# Side-chain substitutions in a minibinder for 14 kDa phosphohistidine phosphatase

The starting design is a 91-residue helical minibinder that sits against 14 kDa phosphohistidine phosphatase mainly through its second and third helices. Every structure here, and every verdict on binding, is computed rather than measured.

Target sequence: MAGAALSRVPVVQIDGDGVFKYVLLRVRGAGAPHKDVVRGHGWAEYHADLFERTAEELARHGLNCECLGGGRLAHRPEERKIHVYGYSVGFGRADHAVTTEKLKAEYPDYEITWADEGY

Starting binder sequence: SLLEELARLIKEMAYRVAREYRAVGAPESDWREVEHMARFVRPSSRAYLRWKYRFVKTAFRFALELSGGVRGGSAREIERYAARIEALLAQ

A model of the two together, with the target as the first chain:
Amino acid sequence: MAGAALSRVPVVQIDGDGVFKYVLLRVRGAGAPHKDVVRGHGWAEYHADLFERTAEELARHGLNCECLGGGRLAHRPEERKIHVYGYSVGFGRADHAVTTEKLKAEYPDYEITWADEGY
Amino acid sequence: SLLEELARLIKEMAYRVAREYRAVGAPESDWREVEHMARFVRPSSRAYLRWKYRFVKTAFRFALELSGGVRGGSAREIERYAARIEALLAQ
Repeated sequence: MAGAALSRVPVVQIDGDGVFKYVLLRVRGAGAPHKDVVRGHGWAEYHADLFERTAEELARHGLNCECLGGGRLAHRPEERKIHVYGYSVGFGRADHAVTTEKLKAEYPDYEITWADEGY
Repeated sequence: SLLEELARLIKEMAYRVAREYRAVGAPESDWREVEHMARFVRPSSRAYLRWKYRFVKTAFRFALELSGGVRGGSAREIERYAARIEALLAQ
């Protein structure tokens, strides 16, 4: 059922180290409220790669998603830091404050910062 | 078909947007994604083509921001592609 599938979608899935692109996605199921999620991986050459792969995966469970924008993450686990910045030329700049709140929930012992500048 | 015409128009628009980025010396990562998308646009579905179009339209807006609002030589042609695509998507 779409509502149960939505609850199983992780809020944050990002690589554990490195500088990589990210997207903020809004995931919807039938009749359920949406869930906004963060996806960021070094395998993604482009922001569209993150969106398309996630959309295909979610579609197999009857879920739809919309991209709310993108940017980059600099994940430095040795320093316990993440910096959220930049934009996607095709999806626009994500609301990095929203992304930062979700990352703080996942990494409560980290110093997490954001800026609209950069790419 | 409608999907084939939409895909063709989106592809042509995207190439011109990527070219505008290169002409103004924008960072390579900015225009390579648009150029890559242009290369691989398919006449798949209206939903697929609608988001591809929105992607290219957003990229055009950012190119104008990078130029400080100065319209490049292809801007009018890009806008004509956009108008035609929007008309077809409204059908």

Binder helix 3 lies along the target loop from Tyr87 to Gly92 and reaches Phe51 and Glu52 on a target helix. Helix 2 meets the same loop and target Tyr46 to Ala48, while helix 1 touches target Val89. Each mutant carries one binder substitution and is compared with the incumbent, the best design so far.

## The beginning of helix 2

The first mutant, p.Ser29Asp, replaces a serine that only grazes target Arg72 and Tyr119. The result is a predicted gain, and this becomes the incumbent. Asp29 forms salt bridges with target Lys21 and Arg72, which probably outweigh the loss of packing between binder Asp30 and target Tyr87.

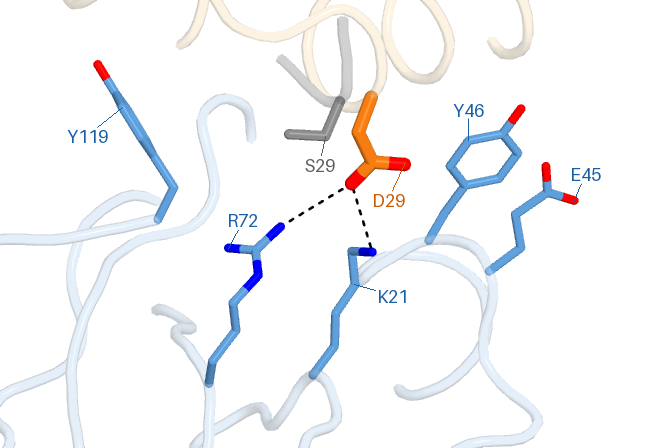
The p.Ser29Asp site, with the old side chain gray, the new one orange, and target Lys21, Glu45, Tyr46, Arg72 and Tyr119 blue. Each close-up shows one of several predicted models, with close polar atoms joined by dashes; the discussion ignores those that don't recur across predictions.

## The face of helix 3

Binder Phe55 rests against target Gly90 and Phe91, and p.Phe55Val trades its ring for a small branched group. This mutant is predicted to bind far more weakly. It cannot be placed reliably on the target, perhaps because valine is too short to cover the loop backbone exposed at the glycine.

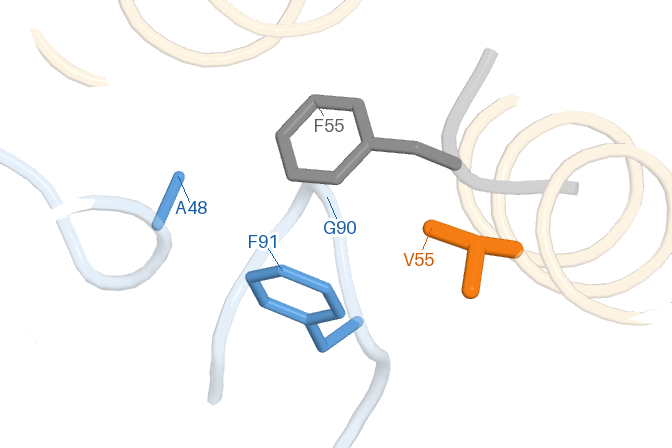
Binder p.Phe55Val beside target Ala48, Gly90 and Phe91.

With p.Phe55Gln, a longer, polar side chain replaces the same ring over target Gly90 and Phe91. A large predicted loss follows. Gln55 merely brushes the loop, and binder Trp51 and Lys52 both lose target Glu52. Binder Glu33 gains contacts, including a salt bridge to target Lys21, but these apparently cannot make up for the ring's packing.

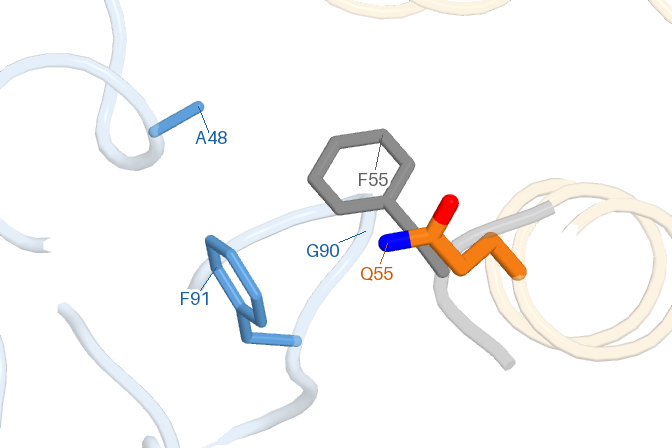
Binder p.Phe55Gln with target Ala48, Gly90 and Phe91.

Next, p.Trp51Ile alters the tryptophan lying against target Phe51, Glu52 and Phe91. By the model, this mutant is much less likely to bind. Ile51 keeps no consistent target contact, suggesting that hydrophobicity without the indole's reach cannot span the target's helix and loop.

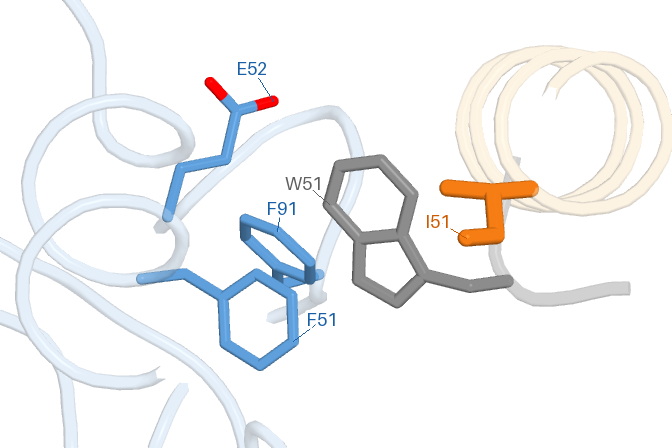
Target Phe51, Glu52 and Phe91 around binder p.Trp51Ile.

## Helix 2, its preceding loop and position 51

Binder Glu33 leans on target Tyr46 and hydrogen-bonds to the backbone of target His47 and Ala48; p.Glu33Trp puts a bulky aromatic there. The mutant is a far poorer predicted binder, with no dependable placement. A carboxylate suits the free backbone NH groups at the start of a helix, and tryptophan probably cannot fill that role.

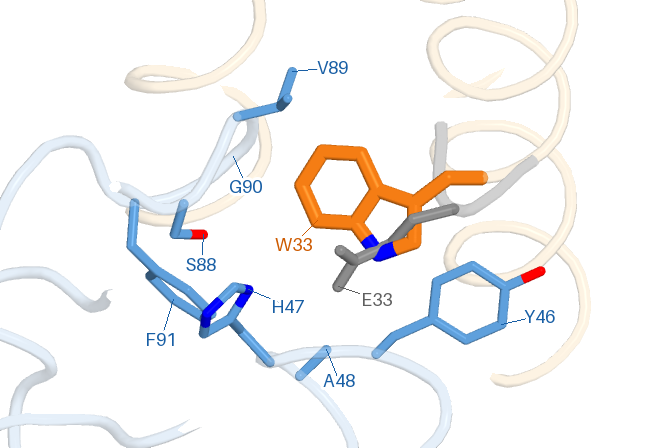
Binder p.Glu33Trp near target Tyr46 to Ala48 and Ser88 to Phe91.

In the loop before helix 2, p.Pro27Ser changes a proline that contacts target Tyr119. Predicted binding is essentially unchanged, so the incumbent keeps proline. Ser27 touches the same tyrosine, which suggests that this contact does not require proline's ring.

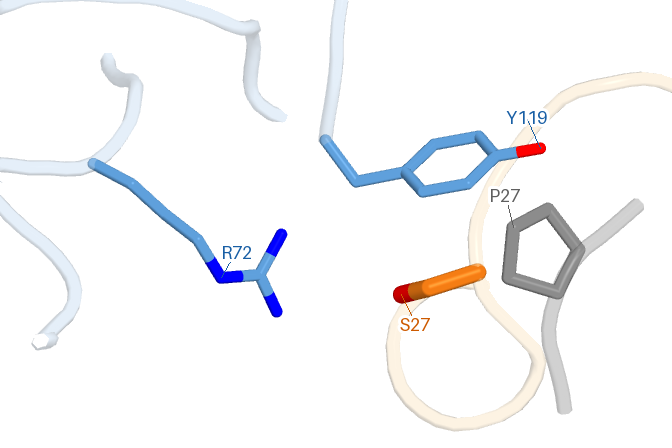
Binder p.Pro27Ser beside target Arg72 and Tyr119.

Back on helix 3, p.Trp51Glu puts an acid in place of the indole that meets target Phe51, Glu52 and Phe91. It is far inferior by the score. Glu51 retains only the Phe51 contact. As with isoleucine, lost surface coverage is the likely cause, and repulsion from target Glu52 may add to it.

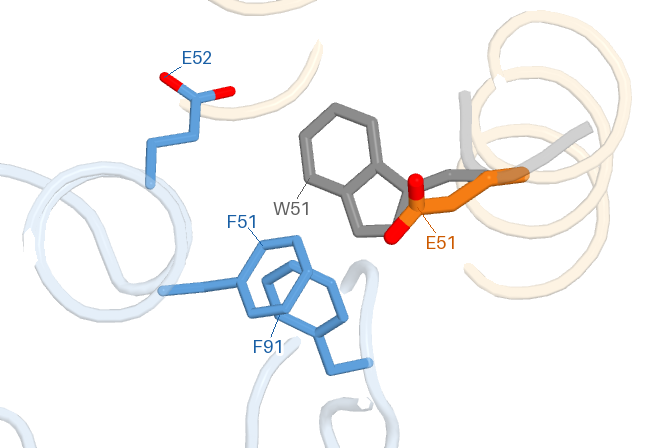
Binder p.Trp51Glu facing target Phe51, Glu52 and Phe91.

The substitution p.Glu33Thr offers a hydroxyl where glutamate reaches target Tyr46 and the His47 and Ala48 backbone. The predicted loss is large, and the binding arrangement becomes uncertain. Threonine can form hydrogen bonds, but it presumably lacks the length and charge this site favors.

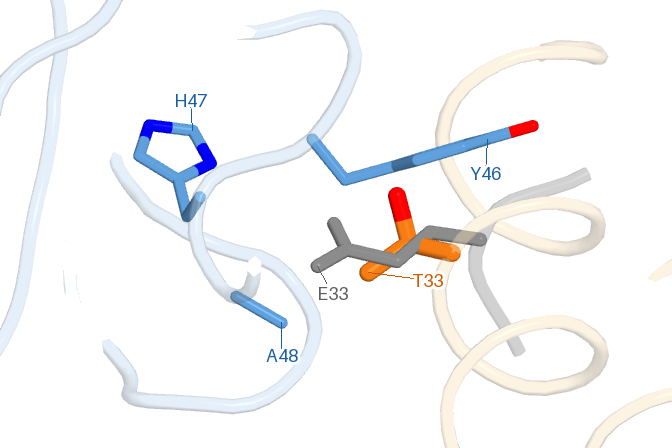
Target Tyr46, His47 and Ala48 next to binder p.Glu33Thr.

In the incumbent, Asp30 lies against target Val89, and p.Asp30Ile makes it hydrophobic. The model rates this mutant much less likely to bind. No trustworthy complex emerges, so contacts cannot explain the result. Aspartate hydrogen-bonds to target Tyr87 in the starting design, which hints at a polar role that isoleucine cannot play.

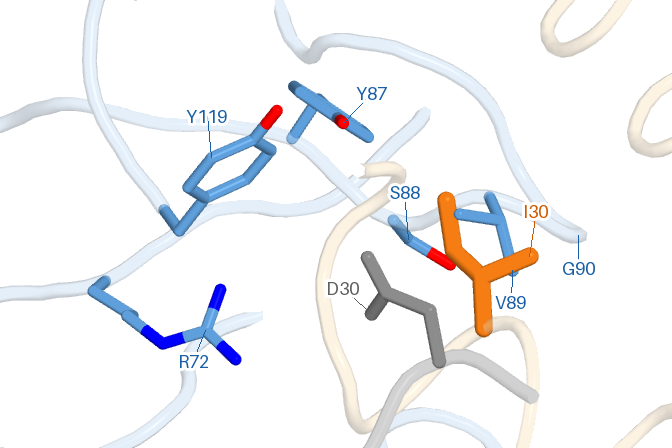
Binder p.Asp30Ile laid onto the earlier design's pose, near target Arg72, Tyr87, Val89 and Tyr119.

With p.Glu33Leu, a nonpolar side chain of similar bulk replaces the glutamate at target Tyr46, His47 and Ala48. Binding is predicted to be much weaker, again without a settled placement. Large, small and similarly sized replacements all fare badly, pointing to the carboxylate as the feature that matters.

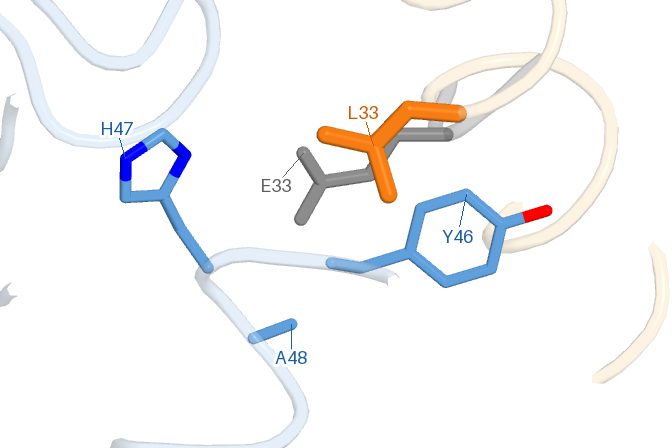
Binder p.Glu33Leu overlaid on the earlier design's pose, with target Tyr46, His47 and Ala48.

## Opposite target Glu52

Binder Tyr48, in helix 3, has no persistent target contact, and p.Tyr48Ser shrinks it. This mutant is a better predicted binder and takes over as incumbent. Ser48 only skims target Glu52, but the binder shifts. Its Asp30 regains packing with target Tyr87, its Glu33 forms a salt bridge to target Lys21 while losing the Ala48 backbone bond, and its His36 hydrogen-bonds to target Asp49. Removing the ring may let the helices seat more favorably.

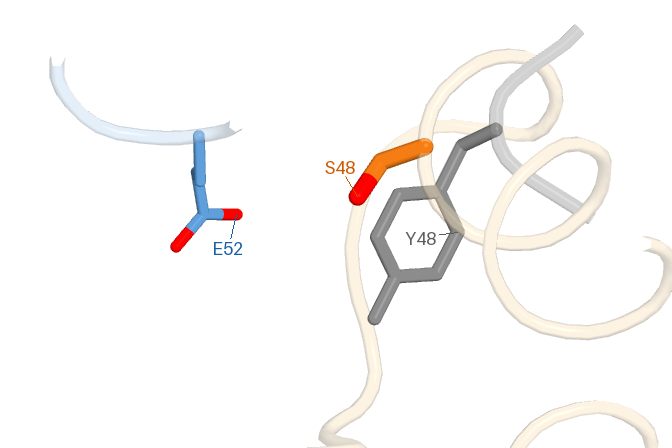
Binder p.Tyr48Ser with target Glu52.

On helix 2, p.Phe40Ile replaces a ring that presses against target Glu52. The mutant is predicted to bind more tightly, and the substitution is carried forward. Ile40 makes only glancing contact with target Ala48, Asp49 and Glu52. The contacts give no clear explanation, though a smaller side chain might crowd these acids less.

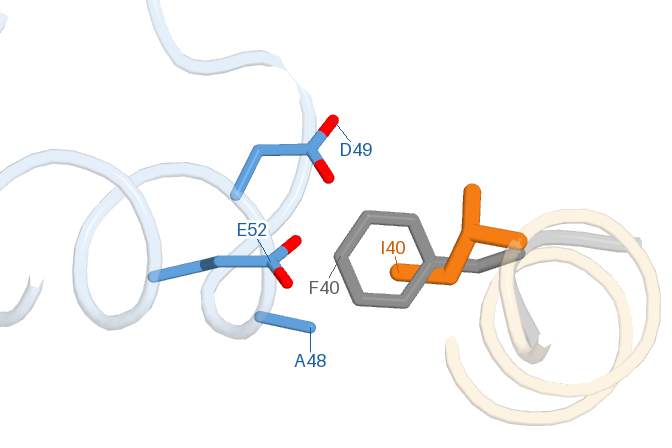
Target Ala48, Asp49 and Glu52 opposite binder p.Phe40Ile.

## Along the target's Val89 loop

Binder Ala59 sits against target Val89, and their backbones share a hydrogen bond; p.Ala59Arg introduces a long, charged side chain. The outcome is a large predicted loss. The model finds no convincing way to dock the mutant, plausibly because arginine does not fit where the backbones approach so closely.

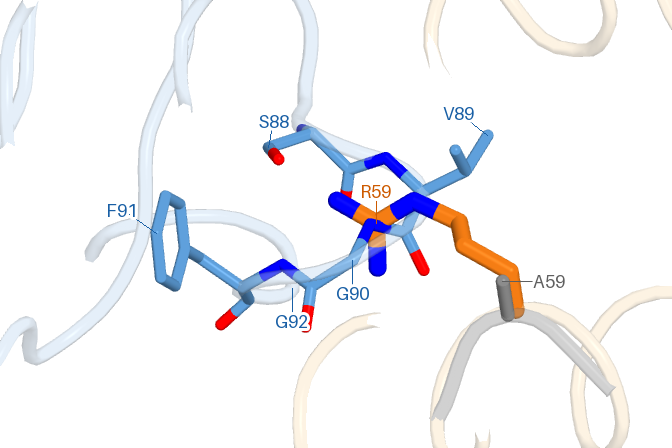
Binder p.Ala59Arg laid onto the earlier design's pose, along target Ser88 to Gly92.

Binder Phe55 now contacts target Ala48 as well as Gly90 and Phe91, and p.Phe55Ile makes it aliphatic. This is a much poorer predicted binder, whose position on the target is unresolved. Taken with valine and glutamine, isoleucine suggests that the site needs a broad, flat side chain.

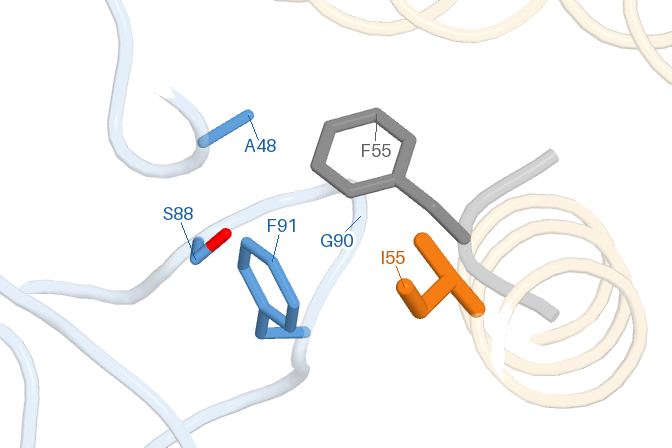
Binder p.Phe55Ile among target Ala48, Ser88, Gly90 and Phe91.

In helix 1, p.Tyr21Leu exchanges the tyrosine that touches target Val89. The mutant is superior by the score and becomes the incumbent. Leu21 keeps that contact, while binder Glu33 gains packing and a hydrogen bond with target His47. Leucine may suit the valine while leaving helix 2 more room to settle.

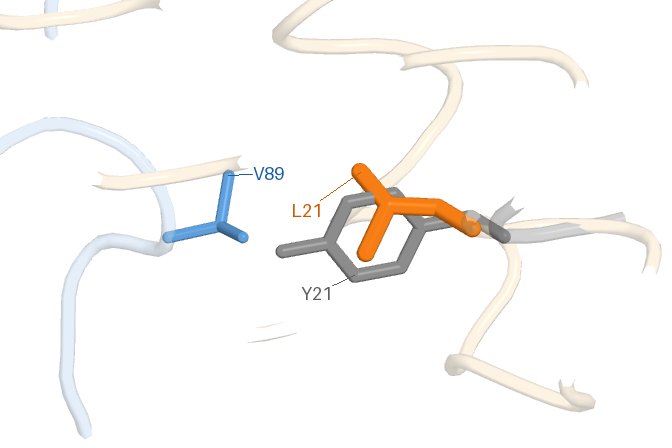
Binder p.Tyr21Leu beside target Val89.

The substitution p.Phe55Tyr adds a hydroxyl to the ring lying on target Ala48, Gly90 and Phe91. Predicted binding stays about level, and the incumbent retains phenylalanine. Tyr55 meets the same residues, supporting the inference that the aromatic ring is what counts.

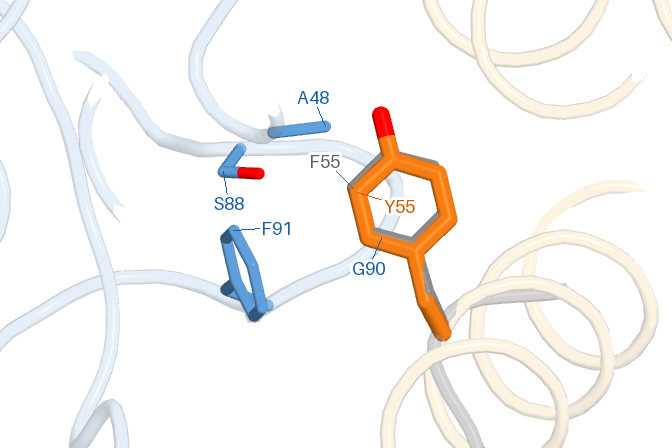
Target Ala48, Ser88, Gly90 and Phe91 around binder p.Phe55Tyr.

## Beside target Tyr46 and Asp49

Binder His36 contacts target Tyr46 and Asp49, hydrogen-bonding to the latter, and p.His36Tyr enlarges its ring. The two designs are roughly equal by the score, so histidine stays. Tyr36 reproduces those contacts, probably because it too pairs a ring with a hydrogen-bond donor. Meanwhile, binder Glu33 regains the target Ala48 backbone bond but loses its salt bridge to Lys21 and a hydrogen bond to His47.

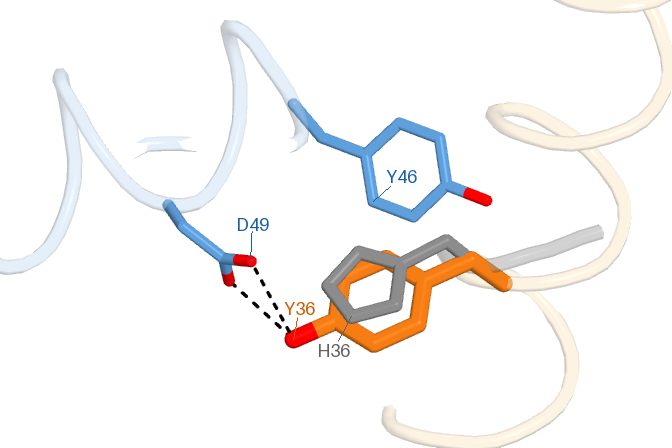
Binder p.His36Tyr with target Tyr46 and Asp49.

## The whole interface

The best design of the series combines p.Tyr21Leu, p.Ser29Asp, p.Phe40Ile and p.Tyr48Ser. It is a far better predicted binder than the start, and its interface is modelled with confidence.

Final binder sequence: SLLEELARLIKEMAYRVARELRAVGAPEDDWREVEHMARIVRPSSRASLRWKYRFVKTAFRFALELSGGVRGGSAREIERYAARIEALLAQ

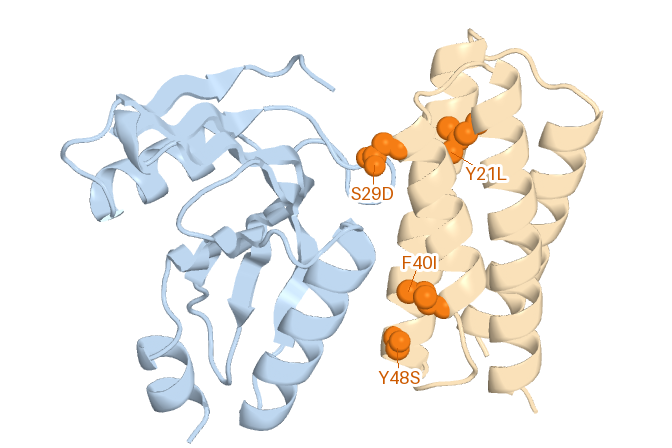
The final complex, with the target pale blue, the binder pale orange, and side chains that differ from the start as orange spheres.

The predictions favor a binder with an aromatic face on helix 3 and an acidic face on helix 2. On helix 3, they favor Trp51 spanning target Phe51 and Phe91, phenylalanine or tyrosine at 55 over target Gly90, and a small Ala59 against target Val89. On helix 2, they favor Asp29 paired with target Lys21 and Arg72, Asp30 beside target Tyr87 and Val89, and Glu33 at the backbone of target His47.

Binder position 36 accepts histidine or tyrosine, and position 27 proline or serine. At positions 21, 40 and 48, the model prefers leucine, isoleucine and serine, respectively, to the larger aromatics. The predictions argue against removing the rings at 51 and 55, replacing the acids at 30 and 33, or putting a long, charged side chain at 59.